# Editing a nanobody against a HIT domain-containing protein

The target is a HIT domain-containing protein from Pseudomonadota.

Target sequence: MAFELAPELQRDCIELATWPLCKVLLMNDCQYPWFILVPQVEGLREIIDLDAQQQLLFWQESKQLSELLMSVFEPDKLNVAALGNMVPQLHVHHIARYVNDAAWPKPVWGVNPAQPYTEAQLVELKKALAL

Starting nanobody, numbered sequentially along the chain: EVQLVESGGGLVQPGGSLTLSCAASGFTGIFYNMAWYRQAPGKKRELVAGVASDGRTKYMDSVKGRFTISRDNAKNSVYLQMNSLRAEDTAVYYCAALGTDGGYYFYWGQGTLVTVSS

A model of the two together, with the target as the first chain:
Amino acid sequence: MAFELAPELQRDCIELATWPLCKVLLMNDCQYPWFILVPQVEGLREIIDLDAQQQLLFWQESKQLSELLMSVFEPDKLNVAALGNMVPQLHVHHIARYVNDAAWPKPVWGVNPAQPYTEAQLVELKKALAL
Amino acid sequence: EVQLVESGGGLVQPGGSLTLSCAASGFTGIFYNMAWYRQAPGKKRELVAGVASDGRTKYMDSVKGRFTISRDNAKNSVYLQMNSLRAEDTAVYYCAALGTDGGYYFYWGQGTLVTVSS
């Protein structure tokens, strides 16, 4: 099957890694450490569309990403969400949140216009992630 | 311009100790996180220890109980006390800081070499 990232994700995100199940993306908005897992399976819309073995692998990769975010960013909270109204392809957000971030206590959607990373900022960020 | 400058690296025998220091200049706030990373030749850079502005700390498993991170917010400085050093601790150690002024940006020092060898 030919899996392909949705055009909106290709446009708005930076691809960081390809893991056994998921692509690991960075949302191009430097206001929040905002990462997305996209299972590389054609036709997925909901987490329950993954079979039982794929769901176990998905949550293992979500745990791996979450632990990375906790160690690198040491946030006050993680927000983990799948919101598919605009982009129906299954993608799961992992967002490091701080009590002083630009949207706290609201979800990050719809609060501020995105502020892209510069190339230099991406280089420095990738050093910390070591993906 | 923000600069992070490490010091304290060197050659030490197994079981020995070193203290690494990192001082930041050119930043007018308090960094949210400060951390030490290390990189051995041919390996990926890895987080060794981190400390938040409120004093919360984190350590990689292999250094827990041997290394202690601390920071001085007034000086924008971070320290790593390394005890019971082992050959596998040999690496270039990098200071890193997470700034939060207008976004979440990492700043890096140029590194200090620690060699643990007989």

Every structure and binding verdict here comes from computational prediction rather than measurement.

## Round 1: G50D

Q: The binder's G50, in CDR2, only grazes target E74. Does G50D help or harm binding?

A: It harms predicted binding severely, and the starting design stays. The variant has no reliable modelled pose. A likely cause is that aspartate adds bulk and a negative charge beside the already negative E74.

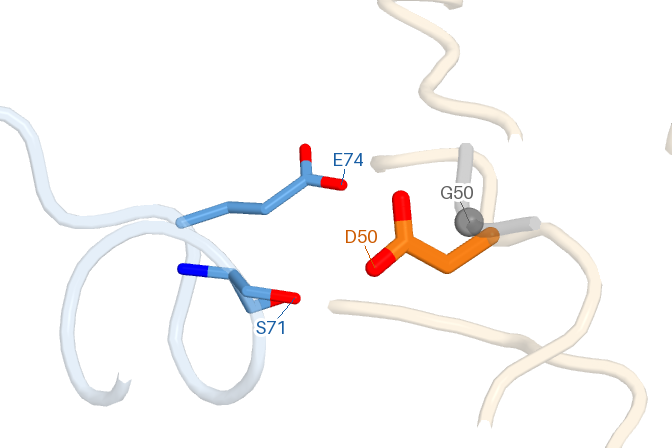
G50D near target S71 and E74, with the old residue in gray, the new one in orange and the target's residues in blue. In every panel, a dashed line is a polar contact in that particular model; the discussion ignores those that don't recur across predictions.

## Round 2: Y104D

Q: In CDR3, the binder's Y104 forms a backbone-to-backbone hydrogen bond with target C30 and rests against target Q31, P33, Y98 and D101. Is Y104D worth pursuing?

A: No, it is predicted to bind far worse and is dropped. No dependable binding arrangement emerges. Aspartate probably cannot replace the ring's broad packing, and its charge would be costly to bury.

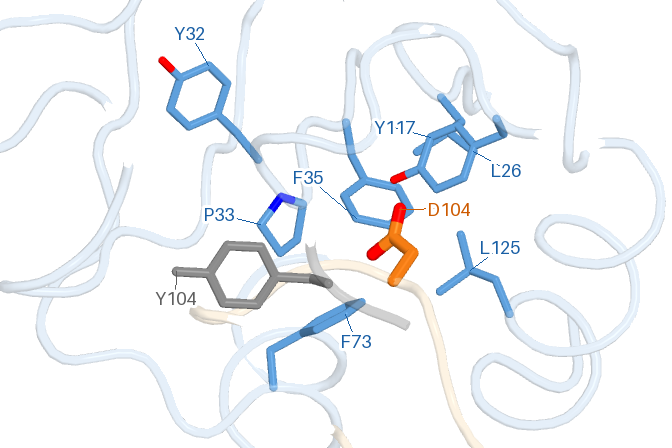
Y104D laid onto the earlier design's pose, among target residues including Y32, P33, F73 and Y117.

## Round 3: K58N

Q: The binder's K58, in CDR2, lies against target S71. Tighter or looser binding after K58N?

A: Much tighter, by prediction, making this the best design so far. N58 still touches target S71 and adds hydrogen bonds to its backbone and to target E74. Elsewhere, binder N33 and Y37 gain hydrogen bonds to the backbones of target V72 and A128, respectively. Binder L47 meets target V72, while binder Y104 loses target D101. Replacing the long, charged lysine may let the surfaces settle together more closely.

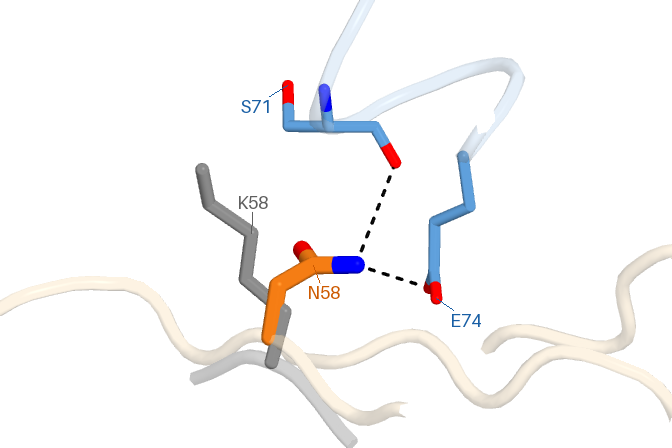
K58N beside target S71 and E74.

## Round 4: N33V

Q: In CDR1, the binder's N33 hydrogen-bonds to the backbone of target V72 and touches target E74. Does N33V help or harm?

A: It helps predicted binding and is carried forward with K58N. Valine keeps the E74 contact but cannot form the side-chain hydrogen bond. The contacts alone do not explain the gain, though a compact nonpolar residue may be easier to bury here than an amide.

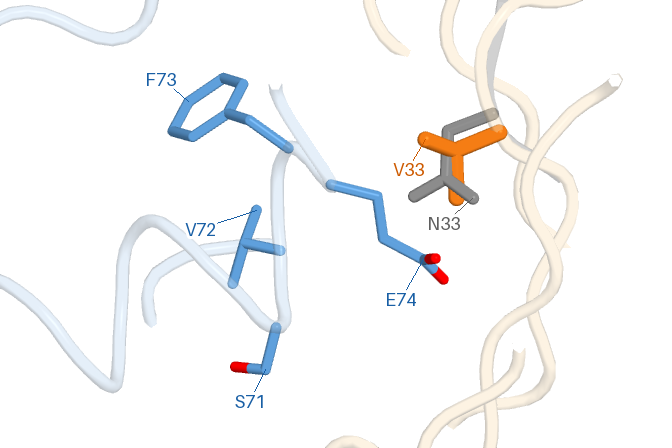
N33V alongside target S71, V72, F73 and E74.

## Round 5: F106R

Q: The binder's F106, in CDR3, nestles among target V72, F73, E124, L125 and A128. Is F106R worth pursuing?

A: No, computed binding is far worse, so F106 stays. The variant cannot be placed on the target with confidence. Although E124 offers an opposite charge, this pocket is mostly hydrophobic and probably accommodates arginine poorly.

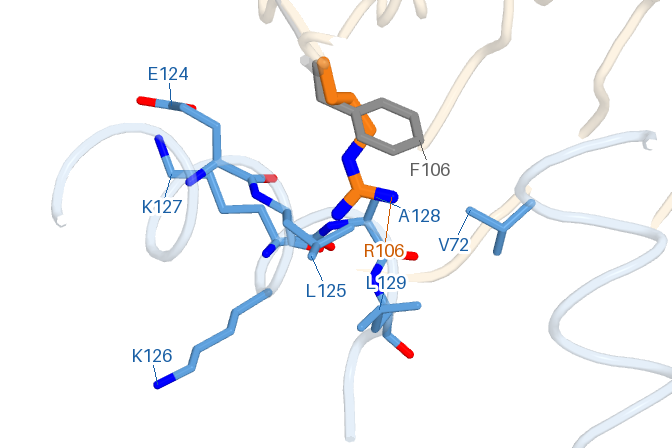
F106R laid onto the earlier design's pose, near target residues including V72, E124, L125 and A128.

## Round 6: R56W

Q: In CDR2, the binder's R56 forms a salt bridge with target D76 and hydrogen bonds to the backbones of target E74 and P75. Tighter or looser after R56W?

A: Far looser in the prediction, and R56 is kept. Tryptophan loses these interactions and merely brushes E74. Binder Y104 also trades contact with target Y32 for target D101. This acidic stretch appears to need arginine's positive charge and hydrogen-bond donors, for which aromatic bulk is no substitute.

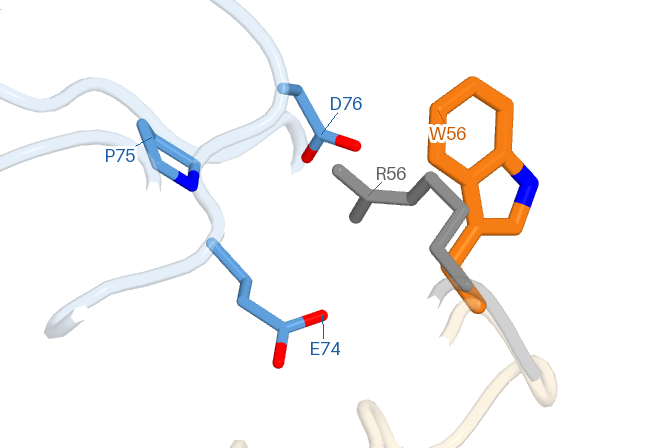
R56W with target E74, P75 and D76.

## Round 7: F106H

Q: The ring of binder F106 contacts target V72, F73, E124, L125 and A128. Does F106H help or harm?

A: It greatly harms modelled binding and is discarded. Histidine retains target F73, E124 and A128 but loses V72 and L125, while binder Y104 loses target Y32. A smaller, more polar ring seems unable to fill the hydrophobic pocket.

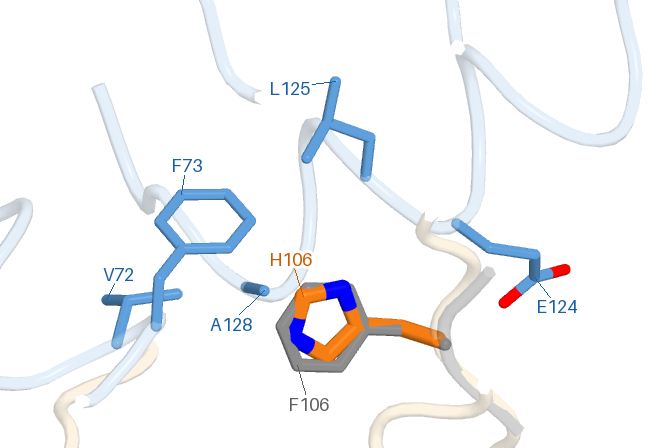
F106H among target V72, F73, E124, L125 and A128.

## Round 8: A52S

Q: The binder's A52, in CDR2, sits against target E74. Is A52S worth pursuing?

A: Not for binding, which is predicted to be about the same, so A52 remains. Serine keeps the E74 contact, and binder Y105 gains a hydrogen bond to target Q121 without evident benefit. Either small side chain seems to fit.

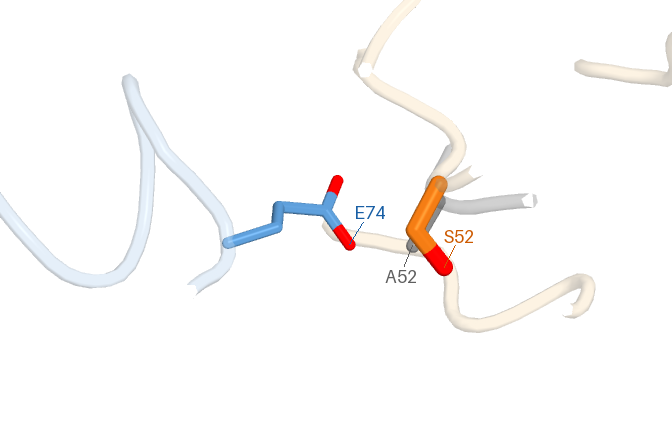
A52S next to target E74.

## Round 9: V33Y

Q: The binder's V33, in CDR1, touches target E74. Tighter or looser after V33Y?

A: Much looser, as computed, so V33 stays. There is no trustworthy pose from which to read contacts. Tyrosine is probably too large for a space that accepts valine and asparagine.

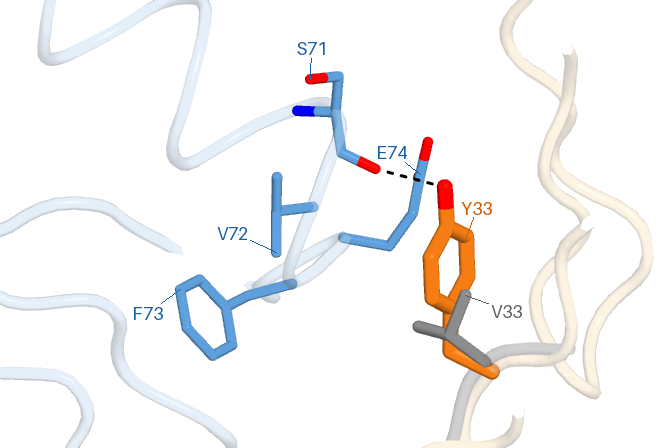
V33Y beside target S71, V72, F73 and E74.

## Round 10: V33K

Q: Binder V33 offers only nonpolar contact to the acidic target E74. Does V33K help or harm?

A: It harms predicted binding, and valine is retained. Lysine forms a salt bridge with target E74, hydrogen-bonds to the backbones of target S71 and V72, and rests against V72 and E74. However, binder L47 loses target V72, binder V51 loses its backbone hydrogen bond to target E74, and binder A52 loses its E74 contact. Accommodating the long, charged side chain may cost more than the new bonds return.

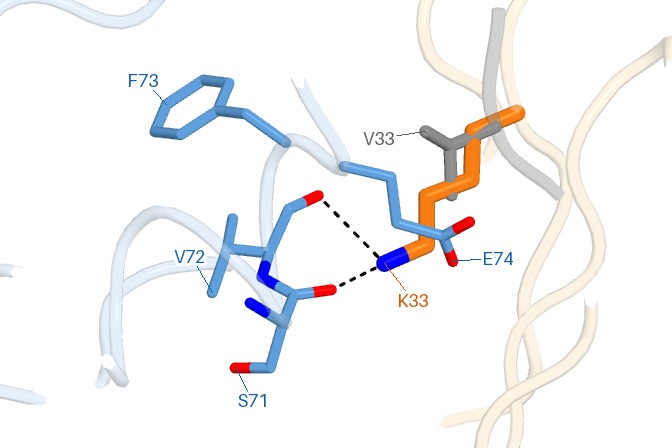
V33K with target S71, V72, F73 and E74.

## Round 11: L98I

Q: In CDR3, the binder's L98 leans on target F73. Is L98I worth pursuing?

A: Not for binding; the prediction is essentially unchanged, and L98 stays. Isoleucine also meets F73. Binder Y104 gains contact with target C30 and F73 and a hydrogen bond to target Y117, but leaves target Q31. Binder Y37 loses its hydrogen bond to target A128, and binder L47 loses target V72. These shifts apparently balance, with either similarly sized hydrophobic residue serving.

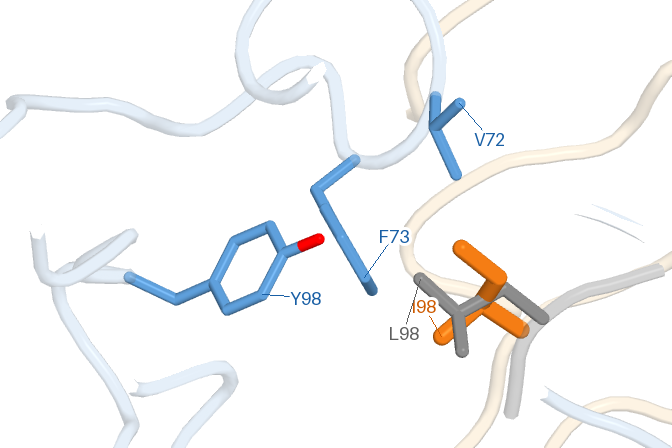
L98I near target V72, F73 and Y98.

## Round 12: Y104I

Q: Binder Y104 now touches target Q31, Y32, P33 and Y98, and its backbone hydrogen-bonds to that of target C30. Tighter or looser after Y104I?

A: Tighter, by prediction, and Y104I joins K58N and N33V in the best design so far. I104 preserves the backbone bond, fits against target C30, Y32, P33 and Y117, and adds a hydrogen bond from its backbone to target Q121. Together with the aspartate result, this suggests a preference for a wholly nonpolar side chain.

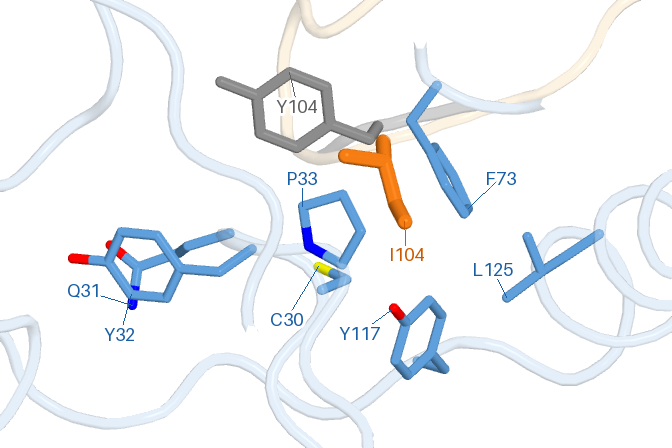
Y104I among target residues including C30, Y32, P33 and Y117.

## Round 13: F106S

Q: Binder F106 spans target V72 and F73 on one side and target E124, L125 and A128 on the other. Does F106S help or harm?

A: It harms computed binding badly and is not kept. No convincing pose is found. Small, polar serine would likely leave the hydrophobic pocket largely empty.

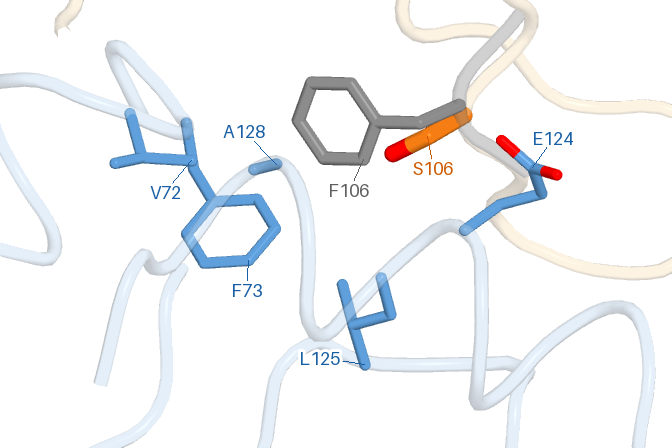
F106S with target V72, F73, E124, L125 and A128.

## Round 14: N58Y

Q: The binder's N58 touches target S71 and hydrogen-bonds to its backbone and to target E74. Is N58Y worth pursuing?

A: Not for binding, which is expected to stay about level, so N58 remains. Tyrosine keeps the S71 contact but neither hydrogen bond. The gain in round 3 may therefore owe more to removing lysine than to asparagine's particular bonds.

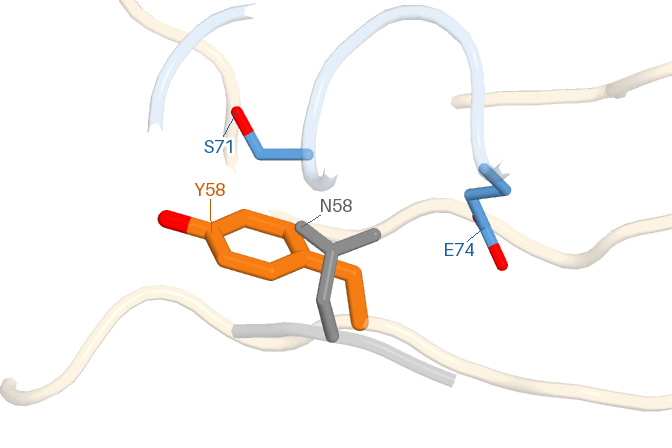
N58Y beside target S71 and E74.

## Round 15: I104F

Q: Binder I104 contacts target C30, Y32, P33 and Y117, while its backbone hydrogen-bonds to target C30 and Q121. Tighter or looser after I104F?

A: Neither, really, in the prediction, and I104 stays. Phenylalanine keeps both backbone bonds and touches target Q31, Y32, P33 and Y98, as tyrosine does. Since a ring is acceptable, isoleucine's advantage over tyrosine may reflect the missing hydroxyl or the added Q121 bond more than shape.

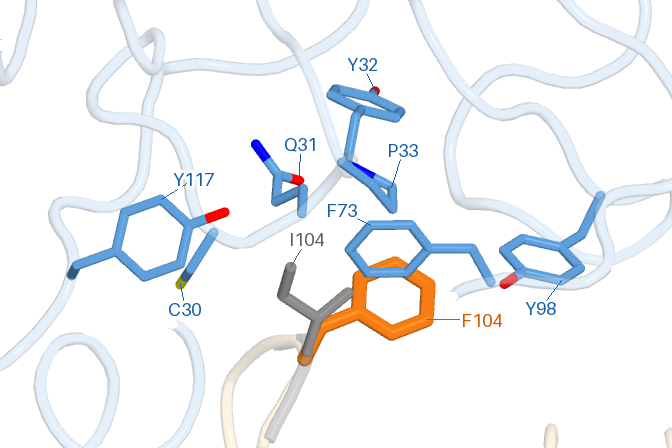
I104F among target residues including C30, Q31, Y32, P33 and Y98.

## Round 16: L98W

Q: Binder L98 makes a hydrophobic contact with target F73. Does L98W help or harm?

A: It harms modelled binding, so leucine is kept. Tryptophan retains F73 and also reaches target Y98. These contacts do not explain the loss, though the larger ring may crowd the interface.

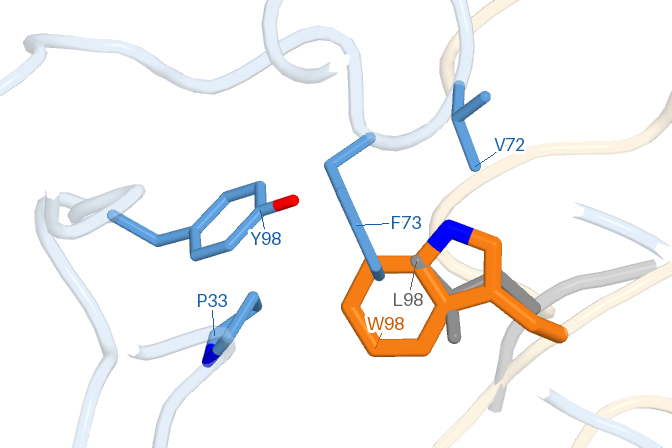
L98W near target P33, V72, F73 and Y98.

## What this target wants from a binder

The best design overall carries N33V, K58N and Y104I. It has a confidently modelled interface and is predicted to bind far better than the start.

Final sequence: EVQLVESGGGLVQPGGSLTLSCAASGFTGIFYVMAWYRQAPGKKRELVAGVASDGRTNYMDSVKGRFTISRDNAKNSVYLQMNSLRAEDTAVYYCAALGTDGGIYFYWGQGTLVTVSS

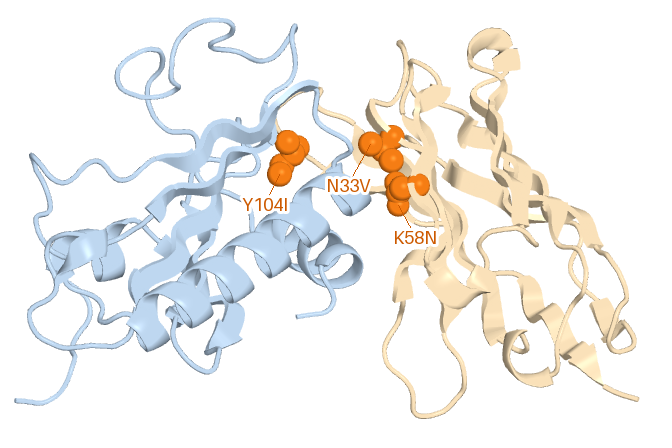
The whole final complex, with the target pale blue, the binder pale orange and the side chains changed by N33V, K58N and Y104I as orange spheres.

The predictions favor hydrophobic anchors in the binder's CDR3. Position 106 calls for phenylalanine against target V72, F73 and L125, with arginine, histidine and serine all faring far worse. Position 104 does best with isoleucine or phenylalanine against target Y32 and P33, and aspartate should be avoided there. Position 98 suits leucine or isoleucine better than tryptophan.

Along the target's stretch from S71 to D76, the predictions favor binder R56 paired with target D76, compact valine at binder position 33, and a neutral residue such as asparagine or tyrosine at 58. Binder position 52 accepts alanine or serine. They disfavor aspartate at binder position 50, large aromatics at 33 or 56, and lysine at 33 or 58. Positive charge near this acidic surface appears useful only where it fits without disturbing neighboring contacts.